Scientist: A leucine in a loop of the target, a TIGR04076 family protein, lies against the nanobody's CDR2, and I'd like to understand the site around it.

The target sequence is MKKWYHEEYEFQIEVIGFLRGDHTEQYCRNGEEIGDTYTCTYGCPVNAAGQGICSKVMMILFSVMEAVRSGGDLENIGGNGKYCKDVVCPDGCVIFRLTAKKTGNENFYKGKFLDEGGQTRLSGPVPGHGNAQSGMKFPR

The starting nanobody, numbered sequentially along its chain, is QVQLVESGGGLVQAGGSLRLSCAASGFTVSKWSMYWYRQAPGKEREWVAAIIQVTNTTEYADSVKGRFTISRDNAKNTVYLQMNSLKPEDTAVYYCYVHLDKRYWGQGTQVTVSA

Here is the predicted structure of the unmutated complex.
């Protein structure tokens, strides 16, 4: 894998609690404990040991991350602030806190599509659209 | 600065009622899940009740369901625990709790239920 795009946001996901405060043994089948932390910029969030986050909670977190990446304000969808939202895992057990922060990278990728003339004018990443001639010419 | 200050504890006879208050400062209670815990002498701290921000629901330990009610007053930035039909086994120090950038606990308020 050769990363060529520099993400504008990074995400931290922390276990901050449970719906029921008594998280006794075997409450979460994945063994989540308060303080467990996962991070990413684009791919799946991973912990310090390189283990991926619970796939079920990732179903919810994906949409939250995409809202941030598109310039959204998480408070408008029930978050704790513009860059912070809690979610409950789909098993109705663990509360995860997503926090986003800017990386300081600024990219000119605007998701530009075909213009009225049917020509592609992408200046950034083009997964699966670039032809052999233009594959390495996308970023300007 | 984040602070949680409990009040409203005291001595009460079995079958009685108390309302505990947790006055919060340094954050807005309506934006975060808030919890009550208790610790009896010689026992581990145990969870009692929660008001969960993300689901806008309340949750209770089985031992207190139907007797205790957690609520909040957003204008006063305060969380409450209404405790009804109190039993001697409810005797404990009661703590308010929130997880913000780190875990915050109040100082606790003593509740003593006499037989």

Colleague: That is the target's Leu19, in a loop that follows a strand containing Ile16 and Phe18. The structures and every change in binding come from computation, and no measurement confirms them.

Scientist: What does the first step, glutamate 59 to phenylalanine in CDR2, do?

Colleague: It is predicted to weaken binding greatly. Glu59 rests against the target's Leu19, whereas the mutant has no reliable placement on the target. Phenylalanine ordinarily suits a leucine neighbour, so that contact doesn't explain the loss.

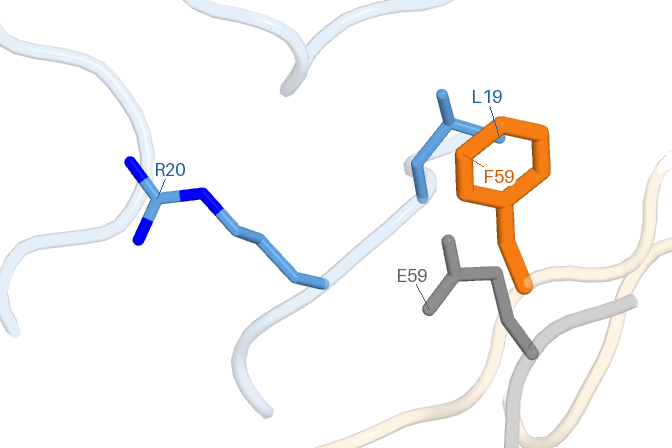
Glutamate 59 to phenylalanine near target Leu19 and Arg20, with the old side chain gray, the new one orange and target residues blue. The close-ups each come from a single predicted structure, whose polar contacts are dashed; a bond that most other predictions lack is treated as absent in the text.

Scientist: And threonine 55 to arginine with glutamate 59 to arginine, both in CDR2?

Colleague: The modelled interaction gets much weaker. Thr55 only grazes the target's Leu19 and Val88, and Glu59 leans on Leu19. With both arginines, no convincing complex forms, and this step can't separate their effects.

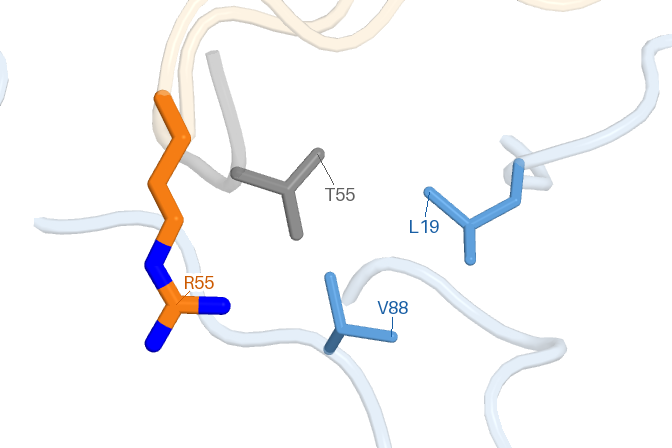
Threonine 55 to arginine, overlaid on the parent's pose, near target Leu19 and Val88.

Scientist: What about histidine 99 to glutamine, in CDR3?

Colleague: Predicted binding is sharply reduced. His99 lies against the target's Ile16 and hydrogen-bonds to its backbone and to Glu14, while its own backbone bonds to Arg97. The mutant's position is uncertain. Glutamine can hydrogen-bond too, so the ring's shape may matter.

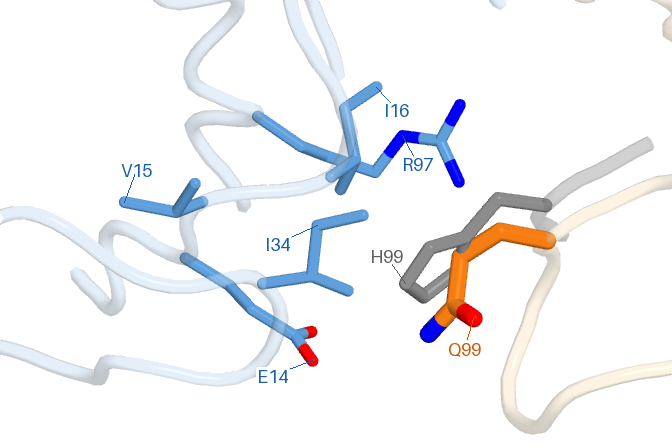
Histidine 99 to glutamine near target Glu14, Ile16 and Arg97.

Scientist: How does tyrosine 35 to asparagine fare, in CDR1?

Colleague: It is expected to reduce affinity greatly. Tyr35 hydrogen-bonds to the backbone of the target's Phe18. Asparagine is polar but probably too short to reach, and the mutant finds no clear binding position.

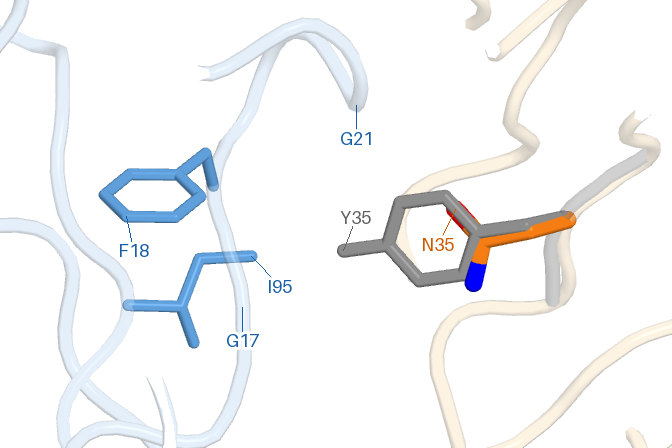
Tyrosine 35 to asparagine, overlaid on the parent's pose, near target Gly17 and Phe18.

Scientist: Suppose we change histidine 99 to arginine.

Colleague: The modelled interaction gets far weaker, with no dependable structure. Arginine could in principle pair with the target's Glu14, but it may be too long to reproduce histidine's fit against Ile16.

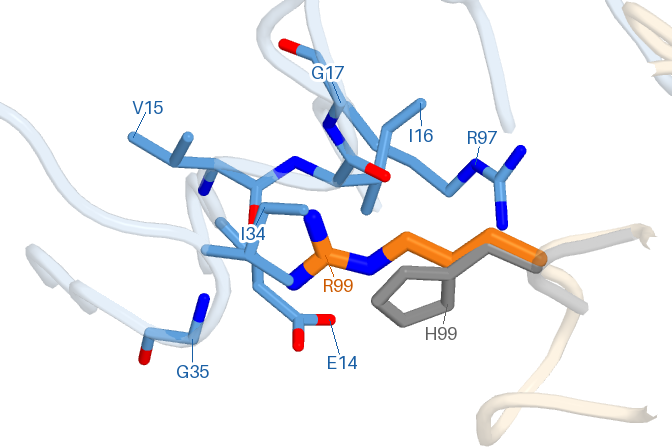
Histidine 99 to arginine, overlaid on the parent's pose, near target Glu14, Ile16 and Arg97.

Scientist: And tyrosine 35 to asparagine with glutamine 53 to phenylalanine, in CDR2?

Colleague: Predicted binding is greatly reduced, and the complex is poorly defined. Gln53 hydrogen-bonds to the target's Asn80 and Gly78 backbone, which a phenylalanine side chain cannot do. But Asn35 alone already gives a large loss, so Phe53's share is unknown.

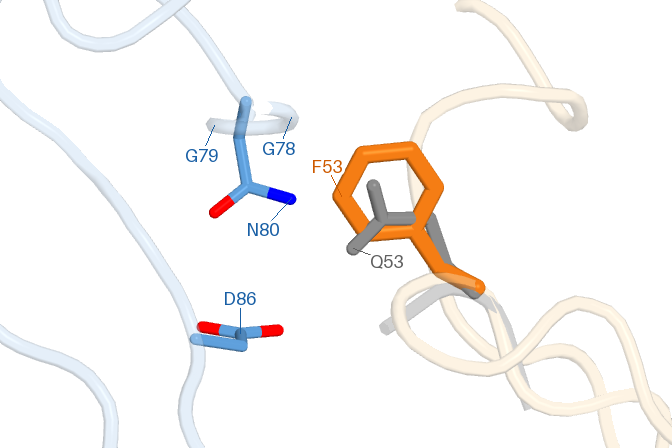
Glutamine 53 to phenylalanine, overlaid on the parent's pose, near target Gly78 and Asn80.

Scientist: What happens with tyrosine 35 to isoleucine?

Colleague: It is predicted to weaken binding severely, leaving no trustworthy placement. Isoleucine offers greasy bulk but has no hydroxyl for the target's Phe18 backbone, a likely reason.

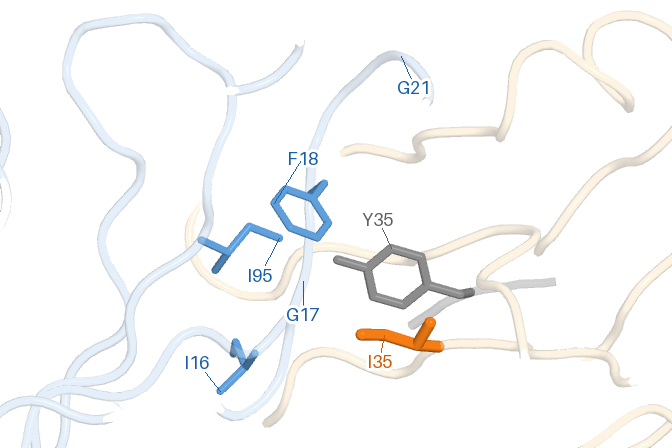
Tyrosine 35 to isoleucine near target Gly17, Phe18 and Ile95.

Scientist: And valine 54 to isoleucine, in CDR2?

Colleague: Predicted binding is essentially unchanged. Val54 sits against the target's Asp86 and Val88, and the larger isoleucine also reaches Val87 and Ile95. Meanwhile the nanobody's Gln53 loses its hydrogen bond to Asn80, perhaps cancelling the gain. The starting nanobody remains the parent sequence.

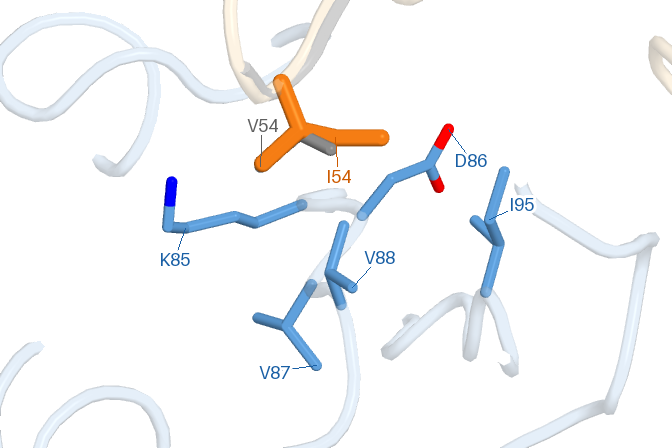
Valine 54 to isoleucine near target Asp86, Val87, Val88 and Ile95.

Scientist: What about glutamate 59 to arginine with arginine 103 to glutamine, in CDR3?

Colleague: The pair is predicted to strengthen binding, and both mutations enter the parent sequence. Arg59 lies against the target's Leu19, as glutamate does. Arg103 contacts the target's Ile34 and hydrogen-bonds to its backbone, while Gln103 only brushes it. The contacts don't explain the gain, and neither mutation can take the credit alone. Since Arg59 is tolerated here, suspicion in the earlier double-arginine step falls on Arg55.

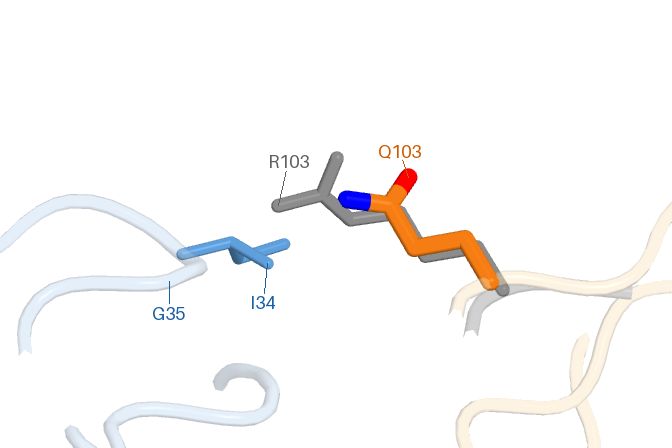
Arginine 103 to glutamine near target Ile34 and Gly35.

Scientist: On that parent sequence, how does histidine 99 to phenylalanine do?

Colleague: It is expected to reduce affinity sharply, and the nanobody has no settled position. Phenylalanine keeps a flat ring but lacks the nitrogens for bonding to the target's Glu14 and Ile16 backbone, so a ring alone seems insufficient.

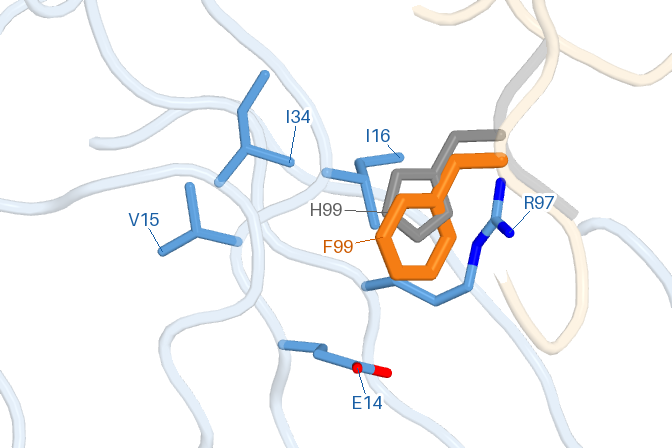
Histidine 99 to phenylalanine near target Glu14, Ile16 and Arg97.

Scientist: And threonine 55 to arginine together with histidine 99 to phenylalanine?

Colleague: The modelled interaction gets much weaker, with no credible complex. Thr55 only skims the target's Val88, and removing His99's hydrogen-bonding ring could account for the whole loss, so we learn little about Arg55.

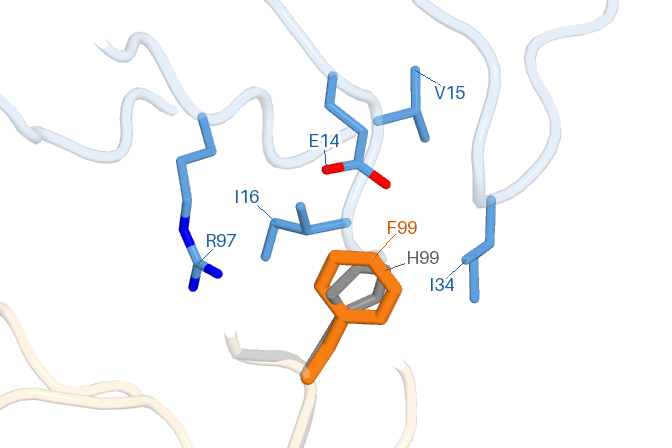
Histidine 99 to phenylalanine, overlaid on the parent's pose, near target Glu14, Ile16 and Arg97.

Scientist: What does arginine 59 to histidine do?

Colleague: Predicted binding is improved, and His59 joins the parent sequence. Both side chains rest against the target's Leu19, so the contacts give no clear reason. A compact polar ring may suit this spot better than either a long charged chain or phenylalanine's larger, nonpolar ring.

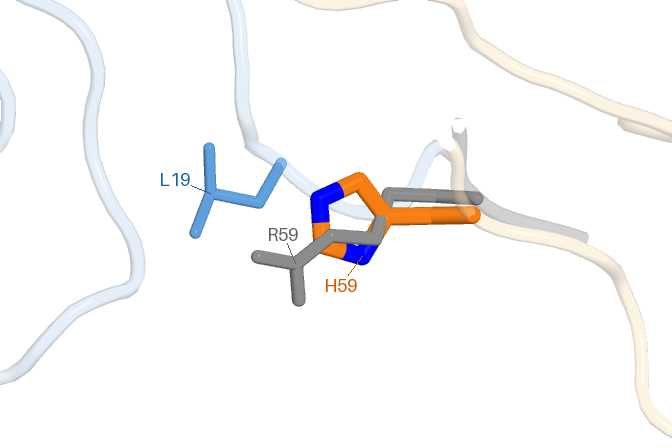
Arginine 59 to histidine beside target Leu19.

Scientist: And tryptophan 32 to tyrosine, in CDR1?

Colleague: It is expected to enhance affinity, and the parent sequence takes it on. Trp32 contacts the target's Asn80, Cys84 and Arg97, and tyrosine keeps Asn80 and Arg97. Elsewhere, the nanobody's Val54 gains contact with the target's Val87 and Val88, while its Asp62 loses a salt bridge to Arg20. The smaller ring may let the nanobody settle a little differently.

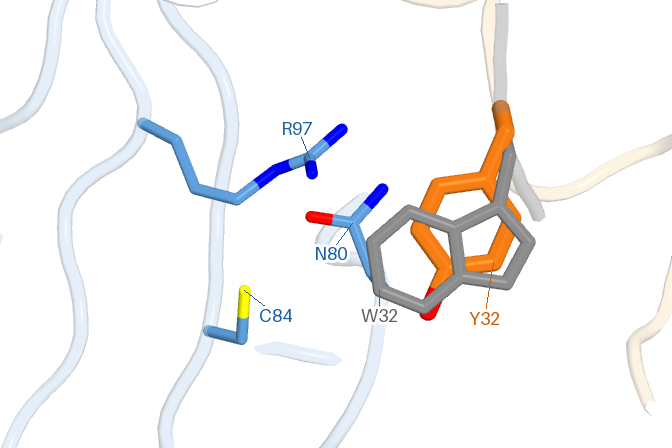
Tryptophan 32 to tyrosine near target Asn80, Cys84 and Arg97.

Scientist: How about alanine 50 to valine, in CDR2?

Colleague: Predicted binding is greatly reduced. Both residues make only glancing contact with the target's Leu19, which doesn't explain it. The branched side chain might crowd its neighbours within the nanobody.

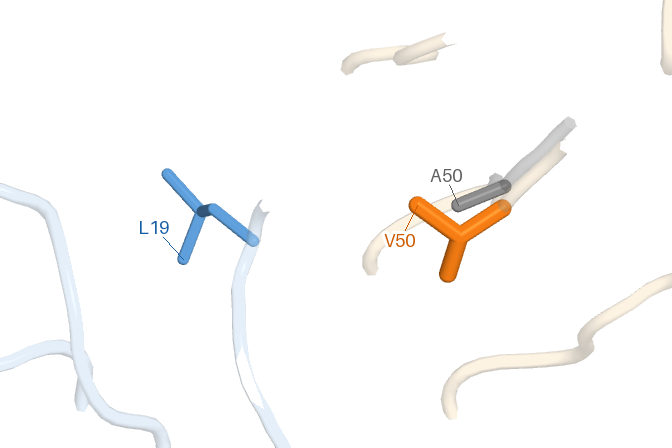
Alanine 50 to valine beside target Leu19.

Scientist: And threonine 55 to methionine with histidine 99 to isoleucine?

Colleague: Together they are predicted to weaken binding greatly, and no reliable structure emerges. Thr55 hardly meets the target's Val88, whereas His99 bonds to the Ile16 backbone, as an isoleucine side chain cannot. That fits the other changes at 99, though Met55 may contribute.

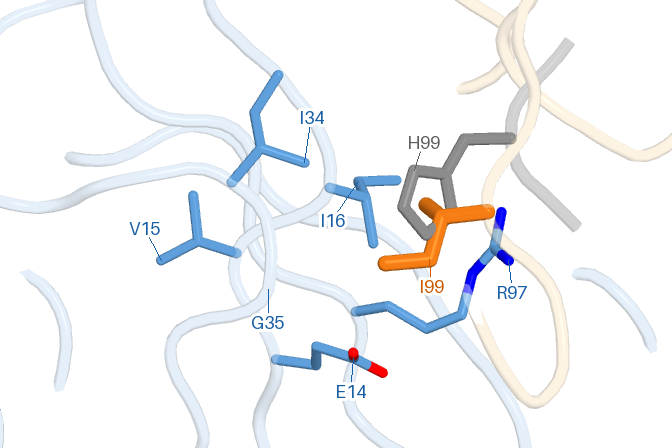
Histidine 99 to isoleucine near target Glu14, Ile16 and Arg97.

Scientist: What about tyrosine 35 to threonine?

Colleague: The modelled interaction gets far weaker, and the nanobody's placement is doubtful. Threonine has a hydroxyl, but presumably holds it too far from the target's Phe18 backbone.

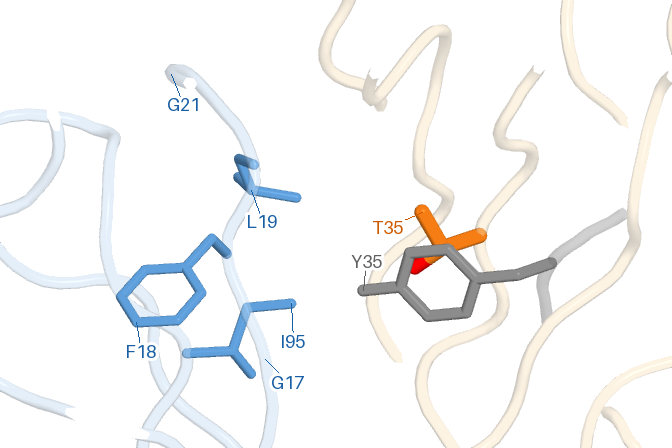
Tyrosine 35 to threonine near target Gly17, Phe18 and Leu19.

Scientist: And tyrosine 35 to phenylalanine with leucine 100 to phenylalanine, in CDR3?

Colleague: The pair is expected to reduce affinity greatly. Phe35 loses the hydrogen bond to the target's Phe18 and only grazes it and Ile95. Phe100 keeps leucine's backbone bond to the target's Arg97. The nanobody's Val54 also loses contact with Val87 and Val88, and His99 loses its bond to the Ile16 backbone. The missing hydroxyl is a plausible cause, but Phe100 may share the blame.

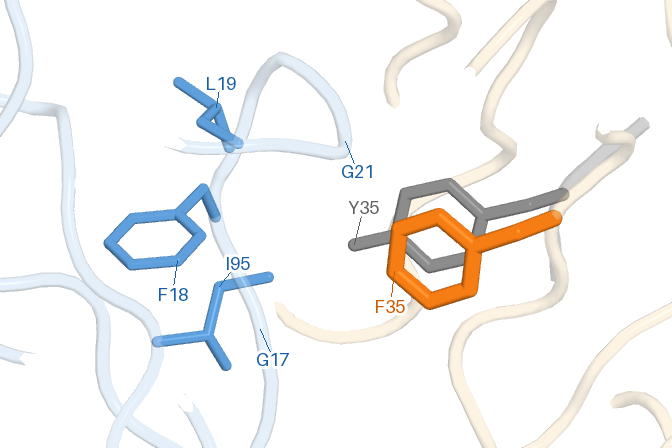
Tyrosine 35 to phenylalanine near target Phe18 and Ile95.

Scientist: Which design comes out best overall?

Colleague: The one with tryptophan 32 to tyrosine, glutamate 59 to histidine and arginine 103 to glutamine. Its predicted binding is greatly improved over the start, and its interface is modelled with confidence.

Its sequence is QVQLVESGGGLVQAGGSLRLSCAASGFTVSKYSMYWYRQAPGKEREWVAAIIQVTNTTHYADSVKGRFTISRDNAKNTVYLQMNSLKPEDTAVYYCYVHLDKQYWGQGTQVTVSA

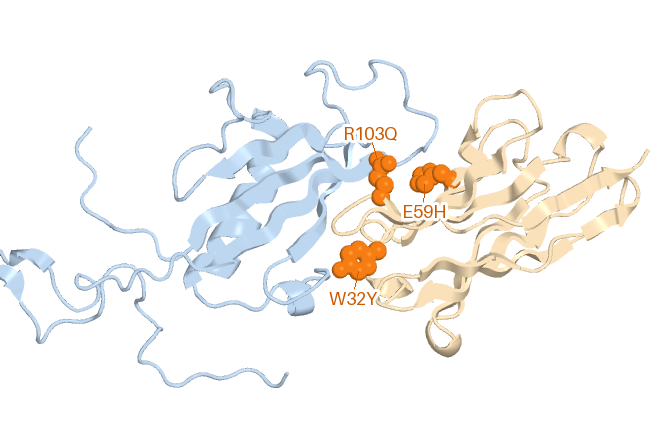
The whole final complex, with the target pale blue, the nanobody pale orange and side chains that differ from the start as orange spheres.

Scientist: So what does this target want from a binder?

Colleague: The predictions favor side chains that reach the backbone of its strand: tyrosine at nanobody position 35 for Phe18, and histidine at 99 for Ile16. Near the target's Leu19 they favor histidine at 59 and a small alanine at 50. Tyrosine is preferred to tryptophan at 32, against the target's Asn80 and Arg97, while valine or isoleucine at 54 suits Val88. Glutamine at 103 is supported only as part of a pair.

The modelled interface also rests on the nanobody's Lys31 pairing with Glu75, Trp47 against the Arg20 loop, Ile52 against Leu19 and Ile95, Gln53 bonding to Gly78, and backbone bonds from 60 to Arg20 and from 99 and 100 to Arg97, though no step isolates their worth. The predictions argue against replacing Tyr35 or His99, putting phenylalanine at 59 or valine at 50, and, less certainly, lengthening the side chain at 55.